# Fitting a nanobody to the helical surface of FliJ

The bacterial flagellar protein FliJ offers a binder a helical surface on which charged side chains lie among leucines and aromatic rings. The chemical problem was to cover the nonpolar patches with a nanobody without stranding the neighboring charges away from water. All structures and binding effects described here came from computation rather than measurement.

Target sequence: MSKLDELKKRERELLYQLEDNGKEKYRTKELIETFEGYDRASHRYQNDLWEAAYQSRYAGQLEETLLQRNQLKNQILENLSYRMDDLKKEKFRLEGDLDAVYYERRKELEREEEKRHGH

Starting nanobody: QVQLVESGGGLVQAGGSLRLSCAASGSNLSGYAIGWYRQAPGKQRELVAVIDLEGDTMYADSVEGRSTISSDNAKNTVYLQLSSLKPEDTAVYYCNAREYVGGVPDEENRYWGQGTQVTVSS

Here is the predicted structure of the unmutated complex.
């Protein structure tokens, strides 16, 4: 396999990974938006439940349960945010790698031109 | 068919700041992802910062925390603000515009400016 053929293969691999990255970014963004919608609805139910039960003998147990749910919610949103950040860093790295392949491809084409006109 | 012209380079003391500009003509930059690259003598060109079509920004580790890429669509210009400059930042800085086709960069629609020299003295 020629050097130019190797560079073309590497280019195709990088372009495929960039396409996959874009699909994962879109999917993660949709998950965040969906979860935020769920969170808004849940917040309203939590307020209604607390108003119904805050004077009952179960108020302490209810408060602890609501705090635990809120902690889990925050963990989920934080994890999705980390995934978005990772996808952005991956895209940046892939584009840098692709630029390096384009540079080497240009250099290899110049070397092949020199061989044809050598001497 | 976009033409890019970089400006704002120069000689600066270590610890100083510069704002580089990438002015476009021939087409609106809002359709392109814009990257800033730099190349020191004898070294490979490296990607420094990107602003994509959605306005998301990313930076190389070497300039993270001391650079900001931004755009002014009314002036058809993208800026790279560099601060806390180090001698290692000495290079020719290029801006690049690229179009995406189907979510991937299109090599044929990649445009480069001529570059602007940044020299950081100790």
């Amino acid at each position: 396999m020629s050097k130019l053929d190797e560079l073309k293969k590497r280019e195709r691999e990088l372009l495929y990974q960039l396409e996959d990255n874009g699909k994962e970014k879109y999917r993660t963004k949709e998950l965040i938006e969906t979860f935020e919608g769920y969170d808004r609805a849940s917040h309203r139910y939590q307020n209604d439940l607390w108003e119904a039960a805050y004077q009952s003998r179960y108020a302490g147990q209810l408060e602890e349960t609501l705090l635990q749910r809120n902690q889990l919610k925050n963990q989920i949103l934080e994890n999705l945010s980390y995934r978005m950040d990772d996808l952005k860093k991956e895209k940046f790295r892939l584009e840098g790698d692709l630029d390096a392949v384009y540079y080497e491809r240009r250099k290899e084409l110049e070397r092949e031109e020199e061989k044809r006109h050598g001497h | 068919q976009v033409q890019l012209v970089e400006s704002g380079g120069g000689l600066v003391q270590a610890g100083g700041s510069l704002r580089l500009s990438c002015a476009a003509s021939g087409s609106n930059l809002s359709g392109y992802a814009i990257g800033w690259y730099r190349q020191a003598p004898g070294k490979q060109r490296e990607l420094v910062a990107v602003i994509d079509l959605e306005g998301d920004t990313m930076y190389a580790d070497s300039v993270e925390g001391r650079s900001t890429i931004s755009s002014d669509n009314a002036k058809n210009t993208v800026y790279l603000q560099l601060s806390s400059l180090k001698p290692e930042d000495t290079a020719v800085y290029y801006c690049n515009a690229r179009e995406y086709v189907g979510g991937v960069p299109d090599e044929e629609n990649r445009y480069w400016g001529q570059g602007t020299q940044v020299t950081v003295s100790s």

Residues are numbered sequentially along each chain, not by an antibody scheme. Each variant was compared with the baseline, the best design up to that point.

## 1. Position 56

Threonine in place of Asp56, in the nanobody's CDR2 loop, was predicted to destabilize the complex. The aspartate had formed salt bridges with target Lys25 and Lys88, which a neutral hydroxyl cannot reproduce. The variant could not be placed reliably on FliJ, so the cause remained an inference.

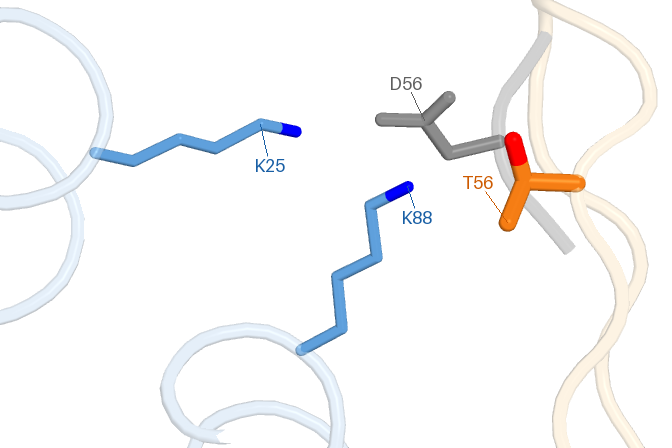
Threonine in place of Asp56 near target Lys25 and Lys88, with the old side chain gray, the new one orange and target residues blue. Only one of the repeated predictions is pictured each time, with dashes for its possible hydrogen bonds; the text follows the consensus of the predictions, so the two can differ.

## 2. Positions 52 and 56

With glycine in place of Asp52 and serine in place of Asp56, predicted affinity decreased. These CDR2 carboxylates had paired with target lysines, Asp52 with Lys91 and Asp56 with Lys25 and Lys88. No dependable binding geometry emerged, and the two mutations could not be judged separately.

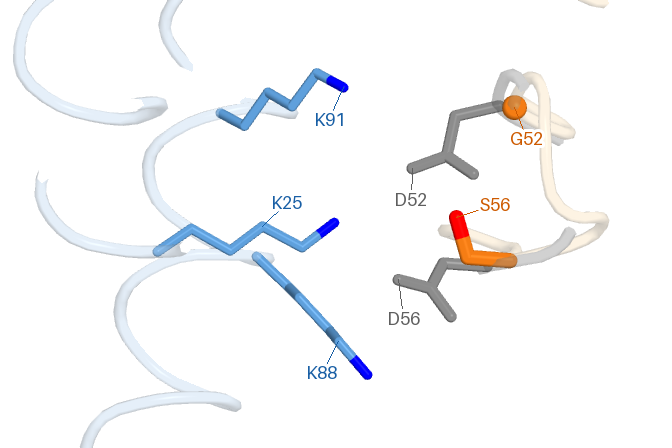
Glycine at 52 and serine at 56, overlaid on the earlier pose near target Lys25, Lys88 and Lys91.

## 3. Position 56

Leucine in place of Asp56 lowered predicted affinity. It resembles aspartate in shape but offers no charge to target Lys25 and Lys88. Although the pose was again uncertain, the result suggested that charge mattered here.

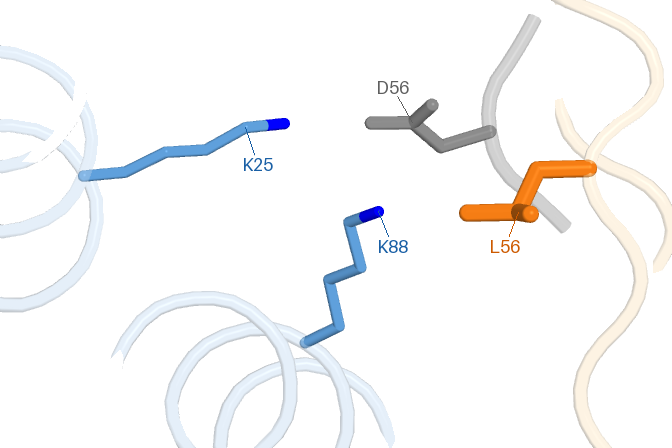
Leucine in place of Asp56 near target Lys25 and Lys88.

## 4. Position 54

Tyrosine in place of Glu54, also in CDR2, was predicted to destabilize the complex. The mutation exchanged a salt bridge partner of target Lys25 for a bulky neutral ring. Without a trustworthy pose, its new contacts were unknown.

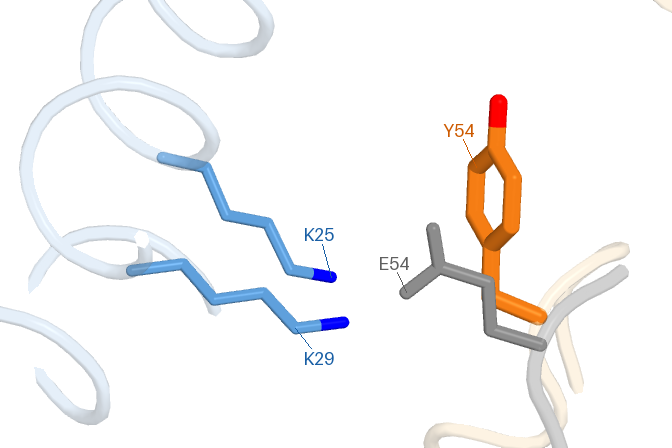
Tyrosine in place of Glu54 near target Lys25 and Lys29.

## 5. Positions 58 and 107

Glutamine in place of Met58 and leucine in place of Glu107 together increased predicted affinity. In CDR3, Glu107 had rested against target Tyr102 alone. Leucine lay against target Glu11, Leu15, Leu98 and Tyr102, with a backbone hydrogen bond to the last. In CDR2, Gln58 kept methionine's contacts with target Lys88 and Phe92 but lost Lys89.

Elsewhere, framework Leu47 reached target Gly96, while the nanobody's Glu54 and Asp56 lost their bridges to target Lys25. Better nonpolar burial at 107 was a plausible explanation, though neither mutation was tested alone. Both entered the baseline.

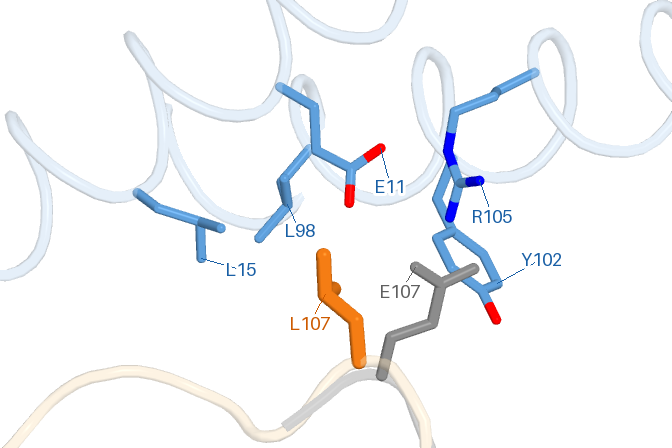
Leucine in place of Glu107 among target Glu11, Leu15, Leu98, Tyr102 and Arg105.

## 6. Position 105

Predicted affinity fell with threonine in place of Pro105 in CDR3. Proline had nestled against target Leu15 and Leu18, whereas threonine held no lasting contact, and the nanobody's Val104 also lost target Leu15. The ring probably supplied both nonpolar surface and a constraint on the loop.

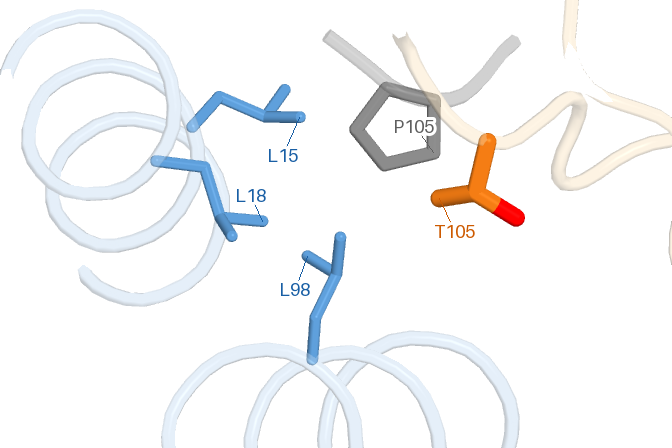
Threonine in place of Pro105 near target Leu15, Leu18 and Leu98.

## 7. Positions 56 and 108

Lysine in place of Asp56, with arginine in place of Glu108, was predicted to destabilize the complex severely. Asp56 had bridged to target Lys88, and Glu108 in CDR3 had only grazed target Tyr102 and Arg105. Either charge reversal could have introduced repulsion, but no reliable structure was obtained.

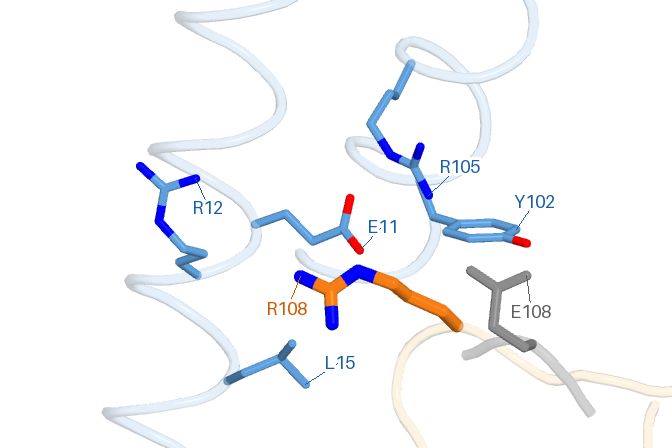
Arginine in place of Glu108, overlaid on the earlier pose near target Glu11, Arg12, Leu15, Tyr102 and Arg105.

## 8. Position 59

Glutamate in place of Tyr59 left predicted affinity essentially unchanged. Both residues merely brushed target Phe92, suggesting that this CDR2 side chain contributed little. The baseline kept tyrosine.

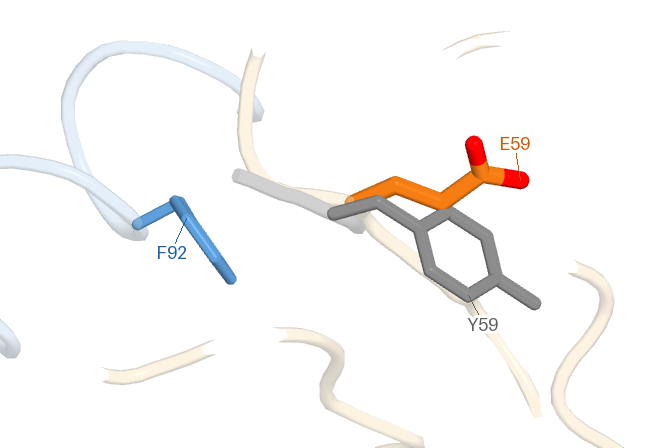
Glutamate in place of Tyr59 near target Phe92.

## 9. Position 110

Isoleucine in place of Arg110 in CDR3 decreased predicted affinity. Arginine had bridged to target Asp99 and leaned on target Tyr102, while isoleucine engaged nothing consistently. The nanobody's Tyr100 also stopped packing against target Glu95. In this baseline, nothing appeared to offset those losses.

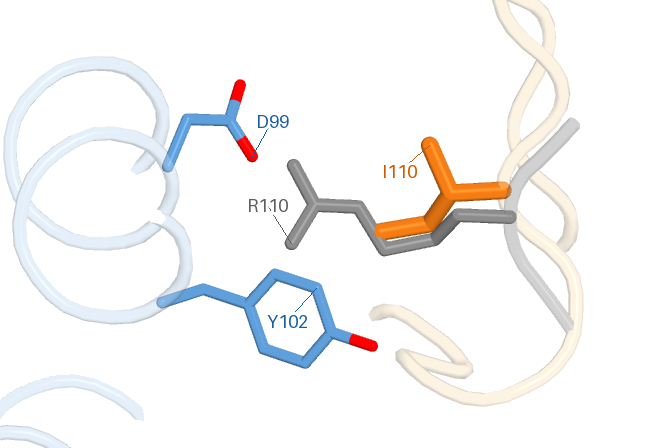
Isoleucine in place of Arg110 near target Asp99 and Tyr102.

## 10. Positions 104 and 107

A large drop in predicted affinity followed lysine in place of Val104 and isoleucine in place of Leu107. Valine had contacted target Leu15 and Glu19, and leucine had fitted among target Glu11, Leu15, Leu98 and Tyr102. Added charge or altered branching might have disturbed this CDR3 packing, but the variant had no well-defined pose.

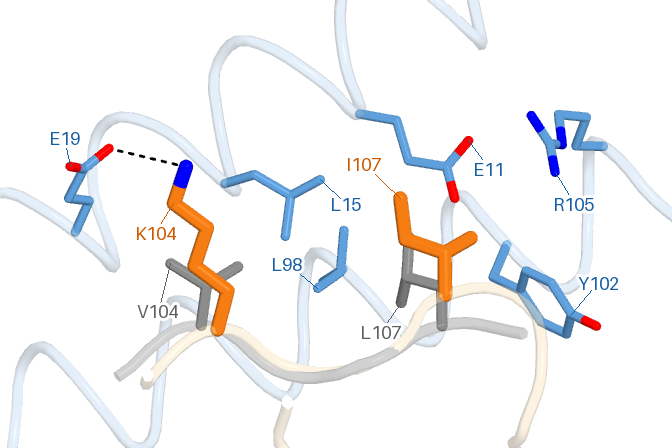
Lysine at 104 and isoleucine at 107 near target Glu11, Leu15, Glu19, Leu98 and Tyr102.

## 11. Positions 100 and 104

Phenylalanine in place of Tyr100 and lysine in place of Val104, both in CDR3, were predicted to destabilize the complex. Tyrosine had packed against and hydrogen bonded to target Glu95. Lacking the hydroxyl, phenylalanine only skimmed target Lys91 and Glu95. Lysine gained a salt bridge with target Glu19 but gave up Leu15, so a new ion pair did not ensure a net gain.

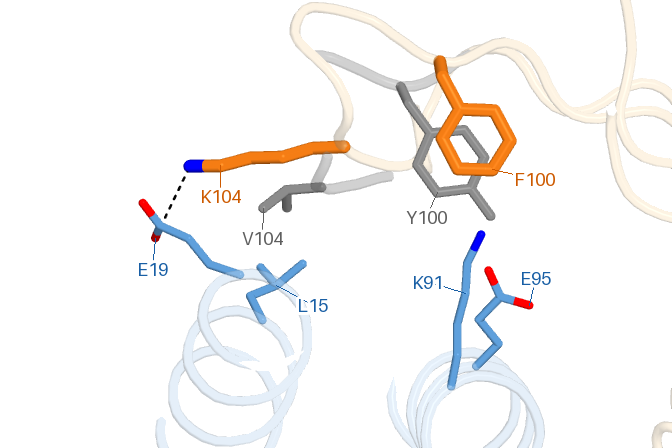
Phenylalanine at 100 and lysine at 104 near target Leu15, Glu19, Lys91 and Glu95.

## 12. Positions 100 and 108

With arginine in place of Tyr100 and glutamine in place of Glu108, predicted affinity decreased sharply. Tyr100 had engaged target Glu95, while Glu108 lay at the fringe near target Tyr102 and Arg105. Arginine could in principle pair with Glu95, but no credible pose formed, leaving the loss unexplained.

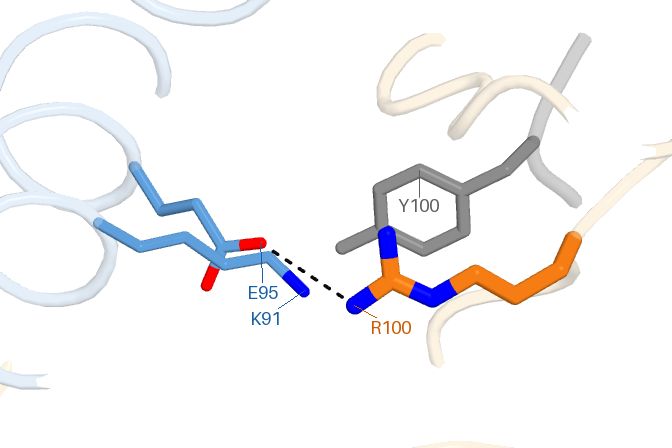
Arginine in place of Tyr100 near target Lys91 and Glu95.

## 13. Position 58

Tyrosine in place of Gln58 was predicted to destabilize the complex. It kept glutamine's contacts with target Lys88 and Phe92, added Lys91 and hydrogen bonded to Lys25. The nanobody's Asp52 regained target Lys91, and its Pro105 reached target Leu98. However, its Asp56 switched from target Lys88 to Lys25, and its Leu47 left target Gly96. The larger ring may have shifted the interface unfavorably despite the added contacts.

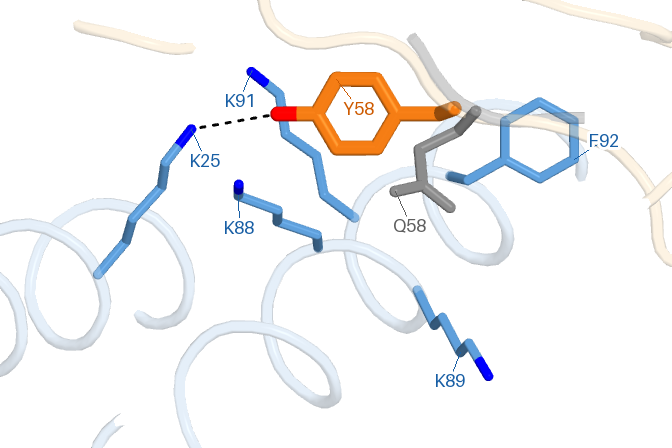
Tyrosine in place of Gln58 among target Lys25, Lys88, Lys89, Lys91 and Phe92.

## 14. Position 54

Tyrosine in place of Glu54, now tested in the updated baseline, again decreased predicted affinity. Glutamate had only a glancing contact with target Lys29, and tyrosine had no persistent partner. Direct contacts explained little, although longer-range attraction to the target's lysines would fit both results at this position.

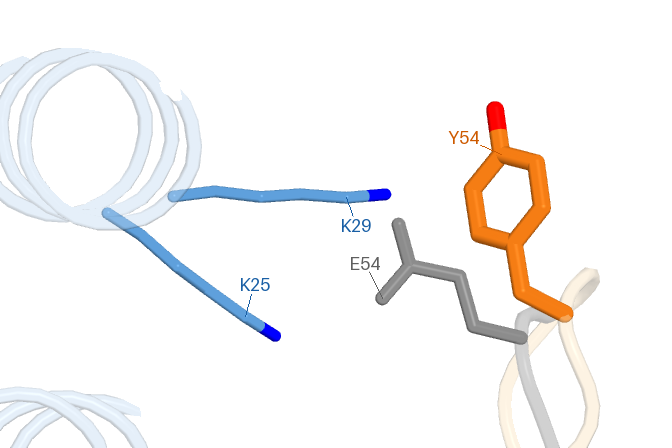
Tyrosine in place of Glu54 near target Lys25 and Lys29.

## 15. Positions 100 and 104

Phenylalanine in place of Tyr100, with leucine in place of Val104, made no appreciable difference to predicted affinity. The hydrogen bond to target Glu95 disappeared, and position 104 traded target Leu15 for Leu18 while keeping Glu19. This design differed from variant 11 only at 104, indicating that leucine suited the site better than lysine. Neither mutation was retained.

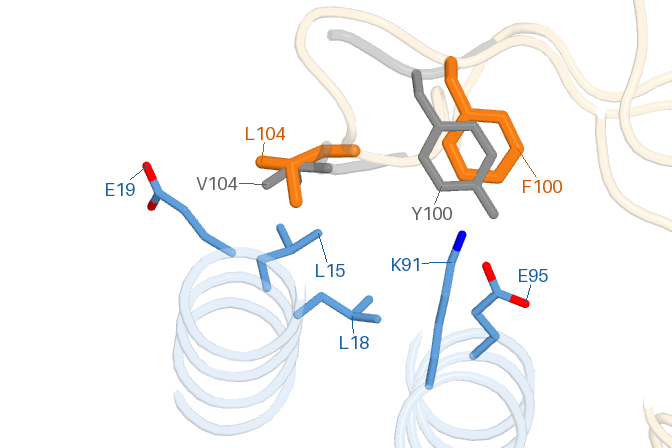
Phenylalanine at 100 and leucine at 104 near target Leu15, Leu18, Glu19, Lys91 and Glu95.

## 16. Position 103

Phenylalanine in place of Gly103 in CDR3 was predicted to stabilize the complex. Glycine had made no sustained contact, whereas the ring settled against target Gly22 and Lys23, and the nanobody's Pro105 gained target Leu98. A helical glycine leaves a shallow hollow, which the ring plausibly covered. Phe103 joined the baseline.

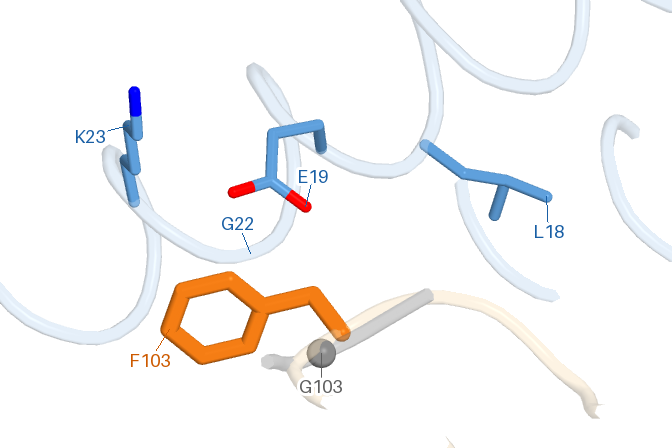
Phenylalanine in place of Gly103 near target Leu18, Glu19, Gly22 and Lys23.

## 17. Position 110

Isoleucine in place of Arg110, retested with Phe103 present, increased predicted affinity. As in variant 9, isoleucine found no stable partner, its position lost the bridge to target Asp99, and the nanobody's Tyr100 lost packing with target Glu95. This time, framework Arg45 took over the Asp99 bridge and framework Leu47 reached Glu95. Arginine also had no Tyr102 contact to lose. These differences may explain the reversal, and the mutation was kept.

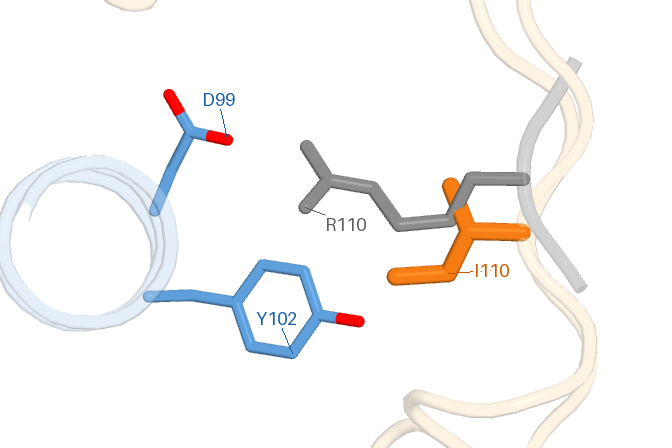
Isoleucine in place of Arg110 near target Asp99 and Tyr102.

## The resulting design

Variant 17 was the best overall, carrying Gln58, Phe103, Leu107 and Ile110. Its predicted affinity was far higher than that of the starting nanobody, with moderate confidence in the modelled interface.

Final sequence: QVQLVESGGGLVQAGGSLRLSCAASGSNLSGYAIGWYRQAPGKQRELVAVIDLEGDTQYADSVEGRSTISSDNAKNTVYLQLSSLKPEDTAVYYCNAREYVGFVPDLENIYWGQGTQVTVSS

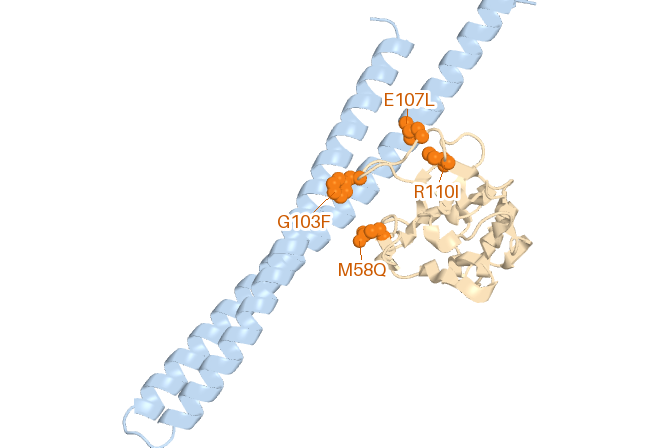
The final complex, with FliJ pale blue, the nanobody pale orange and the side chains that differ from the start as orange spheres.

## What the predictions favor against FliJ

The predictions favored a nonpolar CDR3: an aromatic ring at 103 over target Gly22 and Lys23, valine or possibly leucine at 104 by target Leu18 and Glu19, proline at 105 against target Leu98, and leucine at 107 beside target Leu98 and Tyr102. A second patch, target Phe92, was covered by the nanobody's Leu47, Val50, Gln58 and Ala60.

Around these patches, the models favored complementary polar groups. CDR2 did best with acids at 54 and 56, the latter paired with target Lys88. Target Glu95 was met by the nanobody's Arg98 and Tyr100, and target Glu104 by its Gln44. Target Asp99 appeared to need a positive partner, from either 110 or 45.

The predictions argued against removing those CDR2 acids, placing tyrosine at 58 or threonine at 105, and combinations that put positive charge at 100 or 104. They also favored retesting mutations once the surrounding loop had changed.